The binder covers a surface of RecQ-mediated genome instability protein 2 from flowering plants (Mesangiospermae), possibly a single domain of it. Strands and their connecting loops present a mix of hydrophobic side chains, polar groups and arginines. All structures and binding effects here are computed; none is measured.

Target: MDYKLAALKLMSGQLKDVSTSKSGMTFGGILFQRAWIQGTLVAQTEQGRFYVDDGTGIVELQLSNEHLLRNWKIGMYVMTIGLLFMRTGEPPLIRVHKMVDLSGSPDREAMWYLEVIEAYKMFYDFSFEE

Starting nanobody: QVQLQESGGGLVQAGGSLRLSCAASGHTSSIIDTGWFRQAPGKEREFVGAIDSEGDFTSYADSVKDRFTISRDNAKNTVYLEMNNLKPEDTAVYYCAAKESPYGSESDPNAYDYWGQGTQVTVSS

Co-folded model of the target and the binder:
């Protein structure tokens, strides 16, 4: 697994446009393995997994055994980066390598939408360059 | 290009313990998850648990949580399934499997690329 690939900044709703195969995933023709998603924790399973909602969709978060020791709560706005797993009949899953509580920075949600739009225009949308 | 070999199965009385081993060989550097599945006669293959290649993430089926533990020794390219407090309903052929792709759920047998031949575990009452 090539972990040198940069994480893509995405809204959860864009994940439906990810192309998958046994050899990898692409978005806009860009090969990637990790996604950067920011959103609000809206539910928790008994096994310690969370669902995060960014207003465009739901992603499930699998936390490492070490991260499970921290006090994550429903309602926190978080940044997550990790390996993306596309699953049939279930929300996409992120195996979280980095997670940050951004609840103390209320403007970060609005800025996040702009950051994702910028990344799309600069890197993901090759259809406009003909 | 990955071969998997289970070992450690056998006959054990209810309440007993067994440790299964899954030795991997070949191009193992591409594996991201190793999973354990089991299949009892007349039933579908069932997810038991999984561990990632670093050993940082583990998951378990609800029916085995708190009784089974998955661990790994990367120097030996071996994943272990330690089974405690065994019950007759744990009787099955146990398979290890390896997954190279982040596509699919770790609990979905169709998401796994390589499979071992299986080892029988029989739990007597």

Numbering runs sequentially along each chain rather than by an antibody scheme. Replacements are always in the binder and are made on the template, the best design so far.

## Step 1: F57L

F57L sharply reduces predicted binding. F57, in CDR2, lies against the target's Q62, L63, S64, R95, V96 and H97, whereas the leucine variant has no reliable docking. Leucine is hydrophobic too, but probably cannot cover this patch as a flat ring does.

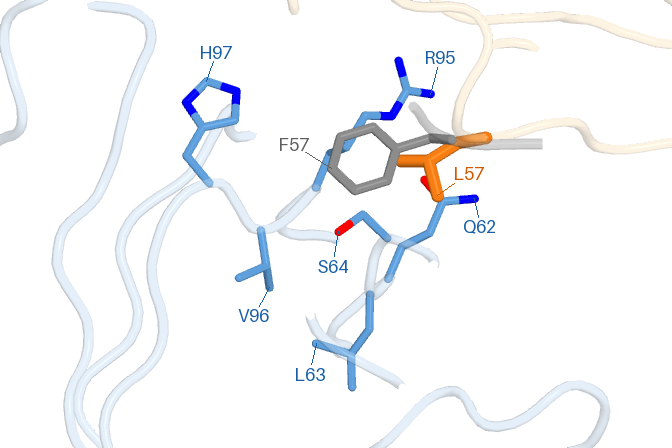
F57L near target Q62–S64 and R95–H97, with the old side chain gray, the new one orange and target residues blue. In every panel, a dashed line is a polar contact in that particular model; the text counts only contacts that most of the models share.

## Step 2: F57I

With F57I, predicted affinity is again far lower. The binding mode becomes too uncertain to assign contacts. Two aliphatic shapes giving the same result suggests that the ring's size or aromatic face matters.

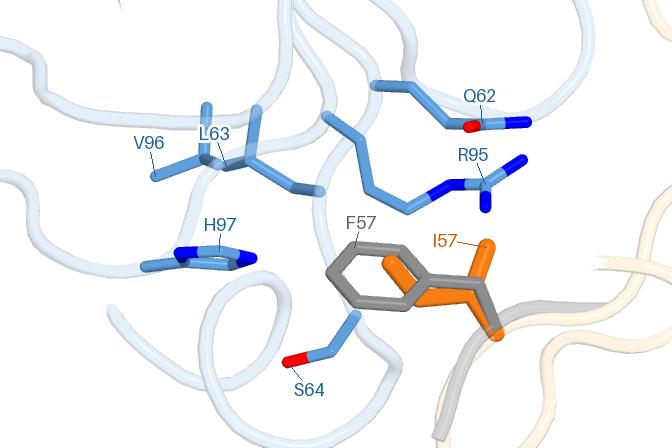
F57I beside target Q62–S64 and R95–H97.

## Step 3: D56P + P102A

The modelled interface deteriorates severely with D56P + P102A. In the template, the backbone of D56 in CDR2 hydrogen-bonds to target N65, and P102 in CDR3 rests against target M25. The variant cannot be placed reliably. Proline lacks a backbone NH and could disturb the N65 pairing, but this step does not separate the replacements.

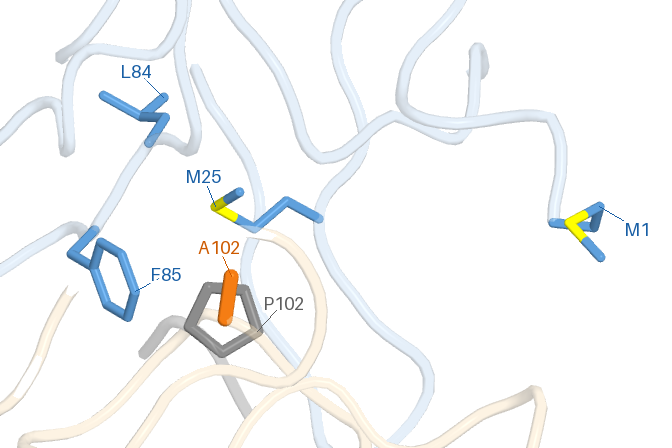
P102A with target M1, M25, L84 and F85.

## Step 4: S105G + D113Y

S105G + D113Y leaves predicted binding essentially unchanged. Glycine only grazes target R87, which serine lay against, and CDR3 position 113 has no lasting contact with either side chain. Binder F57 also loses target H97, so these lost contacts appear dispensable. The template stays.

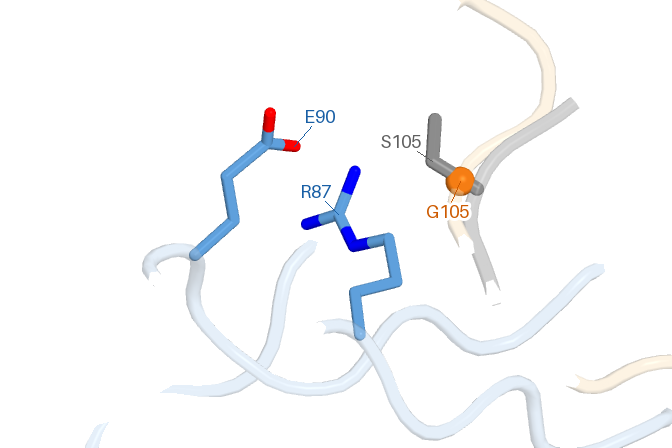
S105G near target R87 and E90.

## Step 5: D33A

Predicted affinity is much lower with D33A. D33, in CDR1, forms a salt bridge with target R95, and the alanine variant has no dependable pose. Removing the carboxylate probably leaves that arginine short of a charge partner at the interface.

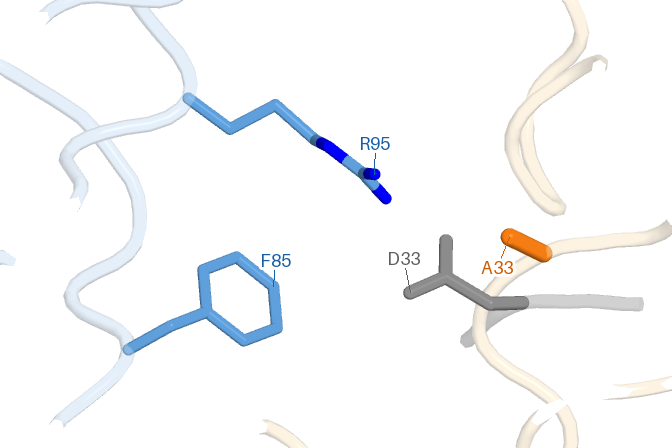
D33A beside target F85 and R95.

## Step 6: D33I

D33I also greatly reduces predicted binding. Isoleucine offers hydrophobic bulk near target F85 but cannot form the bridge to R95, and docking is again uncertain. Taken with alanine, this points to a need for charge rather than volume.

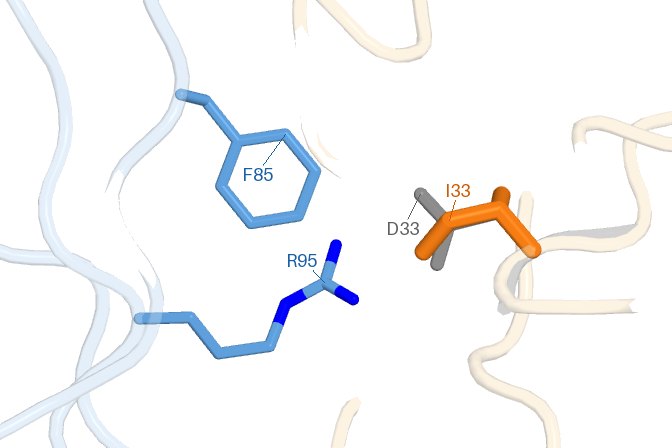
D33I, overlaid on the earlier design's pose, with target F85 and R95.

## Step 7: S29D

After S29D, predicted affinity is about the same. Neither serine nor aspartate at this CDR1 position makes steady contact with the target, so the added charge apparently finds no partner. It is not kept.

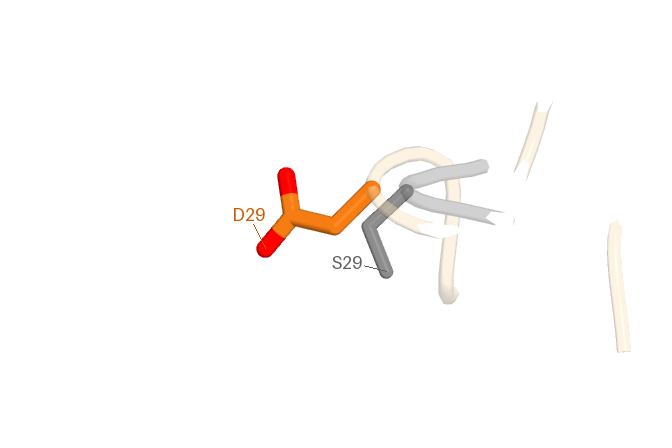
S29D, with no target residue close enough to draw.

## Step 8: K99L + P102A

K99L + P102A improves predicted binding and becomes the template. At CDR3 position 99, leucine only brushes target F85, as lysine did. A102 trades proline's contact with target M25 for packing against L83 and F85, and forms a backbone-to-backbone hydrogen bond with M86.

Replacing proline frees a backbone NH, which may let the loop pair with the target, although neither replacement is tested alone. Since A102 is accommodated here, D56P is the likelier cause of the loss in step 3.

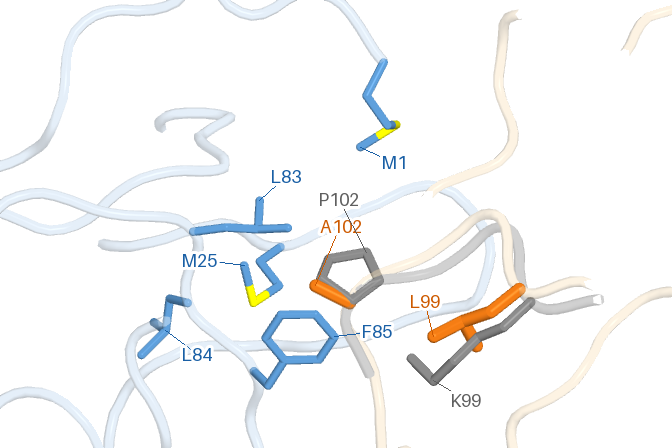
K99L + P102A with target M1, M25, L83, L84 and F85.

## Step 9: D56N

Predicted binding holds steady with D56N. Asparagine preserves the backbone pairing with target N65 and shows a further backbone hydrogen bond to it, without a net gain. The negative charge seems unnecessary here, and the template stands.

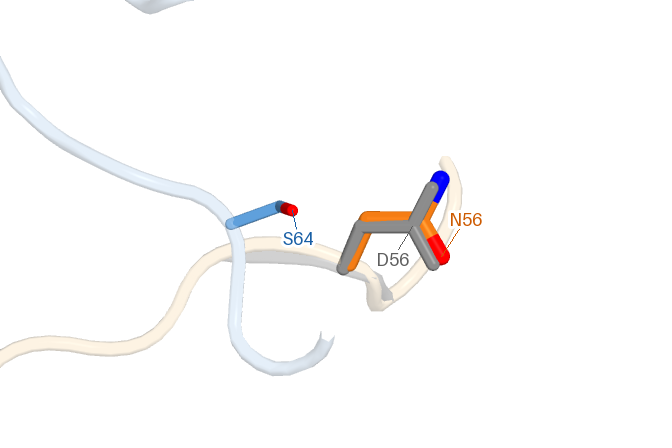
D56N beside target S64.

## Step 10: S30V + A111Q

S30V + A111Q lowers predicted affinity. In CDR1, valine skims target M1 where serine had no steady contact. In CDR3, glutamine is as marginal against target K22 as alanine was. These contacts do not explain the loss.

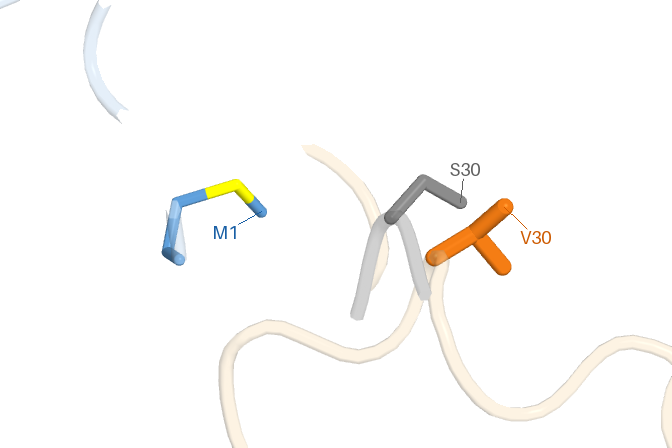
S30V near target M1.

## Step 11: Y103N + S105D

The modelled interface is no better or worse with Y103N + S105D. N103 keeps tyrosine's contact with target T20 and adds a hydrogen bond to the backbone of S21. D105 lies against target R87 as serine did, without forming a salt bridge. Both CDR3 positions seem permissive, and neither replacement is retained.

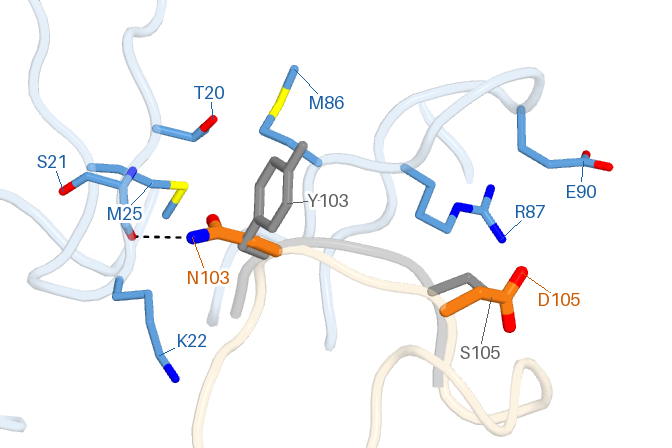
Y103N + S105D with target T20, S21, K22, M25, M86, R87 and E90.

## Step 12: A102Y + S105P

Predicted binding is reduced by A102Y + S105P. Y102 still meets target F85 but loses L83 and the backbone bond to M86, while P105 no longer contacts R87. Binder G104 loses its own backbone bond to target M86. A bulky ring, a constraining proline or both may pull CDR3 out of register.

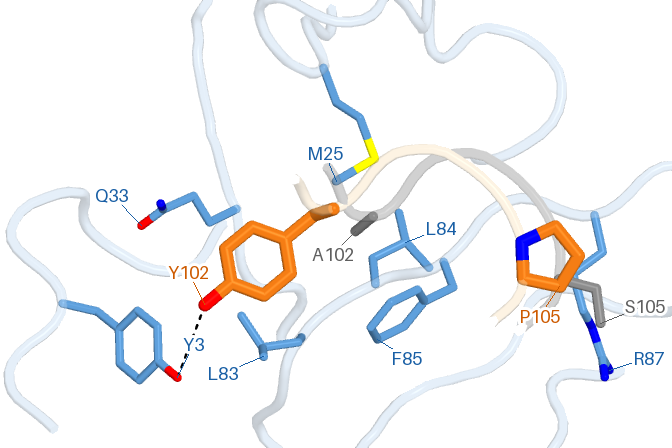
A102Y + S105P with target Y3, M25, Q33, L83, L84, F85 and R87.

## Step 13: F57L

On the current template, F57L once more makes predicted affinity far lower. Phenylalanine's packing against target Q62–S64, R95 and V96 gives way to an uncertain pose. The CDR3 replacements from step 8 do not appear to compensate for losing the ring.

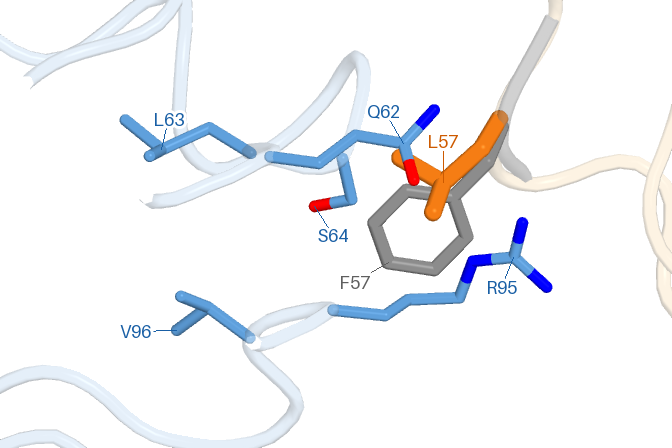
F57L, overlaid on the earlier design's pose, with target Q62–S64, R95 and V96.

## Step 14: D56S + Y112A

With D56S + Y112A, the modelled interface deteriorates. S56 retains the backbone pairing with target N65. Alanine at CDR3 position 112 loses tyrosine's light touch on target K22, and the salt bridge between binder D113 and K22 disappears, although binder I32 gains contact with target F85. Y112 may help support the loop, but serine's share in the loss is unresolved.

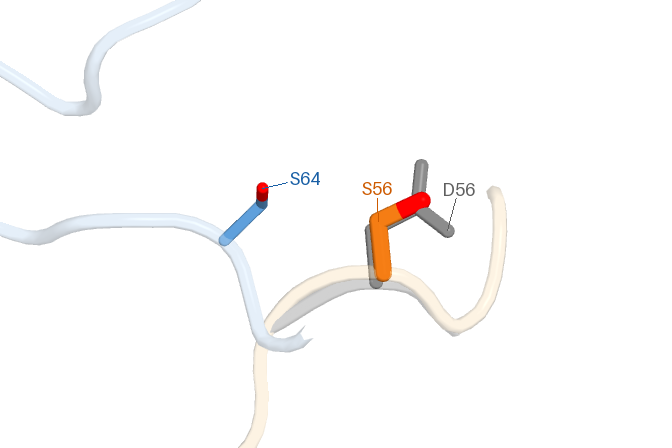
D56S beside target S64.

## Step 15: A102R + Y103R

Predicted affinity is higher with A102R + Y103R, and both enter the template. R102 keeps alanine's contacts with target L83, F85 and M86, extends to M25 and Q33, and hydrogen-bonds to the backbones of Q33 and L84. R103 lies against target T20, as tyrosine did. Elsewhere, binder I32 gains target F85, while the salt bridges from binder E106 to target R95 and binder D113 to target K22 are lost.

Arginine plausibly suits position 102 because its flexible stem can follow hydrophobic groups while its tip reaches backbone carbonyls. The new contacts center there, though a contribution from R103 cannot be excluded.

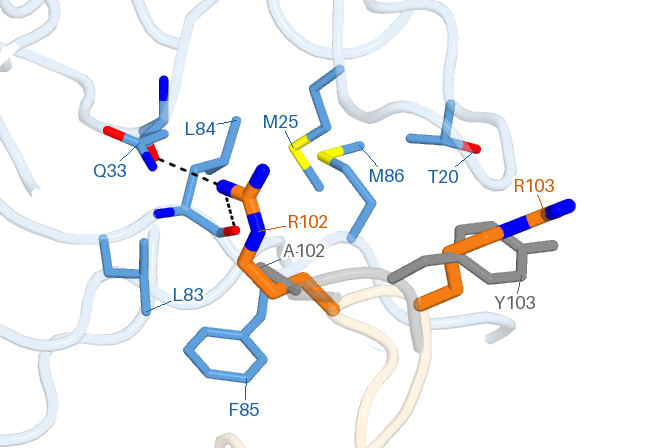
A102R + Y103R with target T20, M25, Q33 and L83–M86.

## Step 16: R102Y

R102Y markedly reduces predicted binding. Tyrosine loses arginine's hydrogen bonds and its packing against target M25, Q33 and L83, lying instead against F85, R87 and L93. The pose shifts, and binder R103 leaves target T20. As in step 12, a rigid ring seems to fit poorly where either alanine or flexible arginine can preserve the M86 pairing.

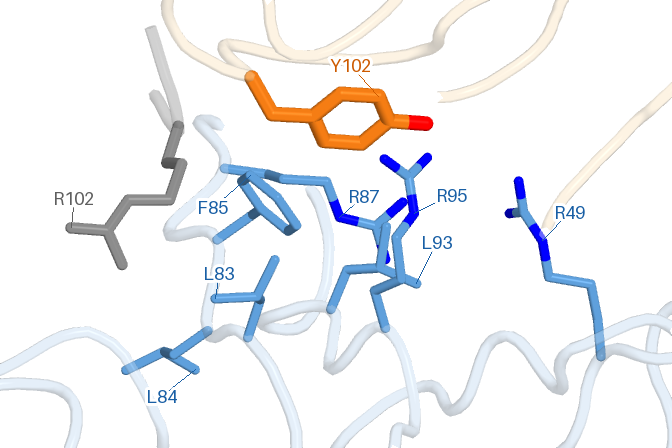
R102Y with target R49, L83, L84, F85, R87, L93 and R95.

## Step 17: L99R

The modelled interface improves with L99R, which is kept. Leucine has no steady contact in this template, whereas arginine lies against target F85. Its flat, charged tip may interact favorably with the aromatic ring, apparently outweighing repulsion from nearby target R95.

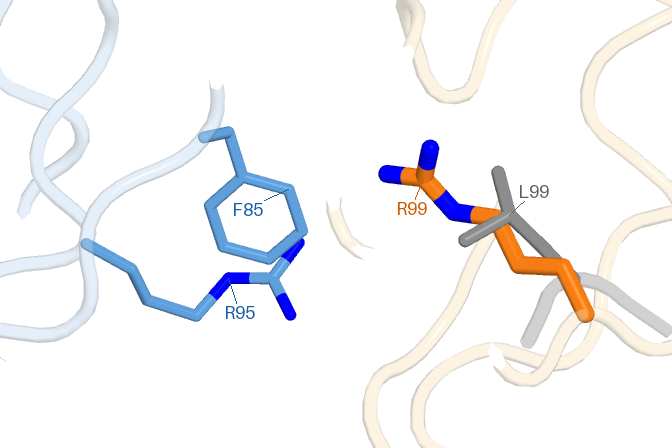
L99R beside target F85 and R95.

## What the target wants

The best design comes from step 17 and differs from the start by K99R + P102R + Y103R. Its predicted binding is greatly improved, with moderate confidence in the modelled interface.

Final nanobody: QVQLQESGGGLVQAGGSLRLSCAASGHTSSIIDTGWFRQAPGKEREFVGAIDSEGDFTSYADSVKDRFTISRDNAKNTVYLEMNNLKPEDTAVYYCAARESRRGSESDPNAYDYWGQGTQVTVSS

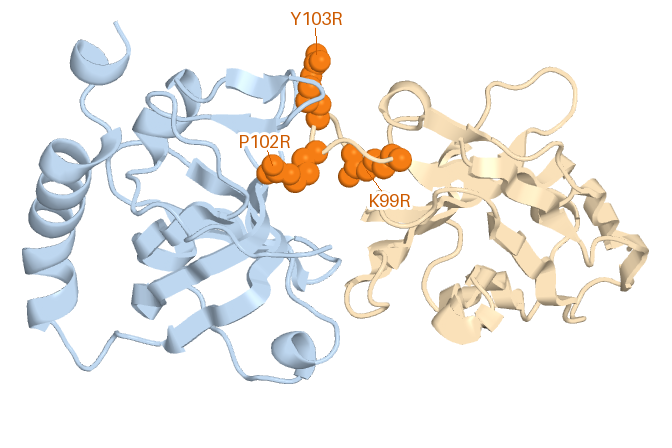
The final complex, with the target pale blue, the binder pale orange and side chains that differ from the start as orange spheres.

The predictions favor anchoring the binder around target R95, with an aspartate at 33 for the salt bridge and a phenylalanine at 57 lying across R95 and Q62–S64. They also favor backbone pairing, from binder position 56 to target N65 and from binder positions 102 and 104 to target M86.

Around target F85, arginine is the preferred side chain among those tried: at 99 to meet the ring, and at 102 to combine hydrophobic packing with hydrogen bonds to the target backbone. Binder positions 103 and 105 appear more tolerant. Binder E106 keeps a salt bridge to target R49, though its importance is untested.

The predictions argue against aliphatic replacements at 33 or 57 and tyrosine at 102. Proline at 56 or 105 and removal of the Y112 ring also warrant caution, although each is seen only alongside another replacement.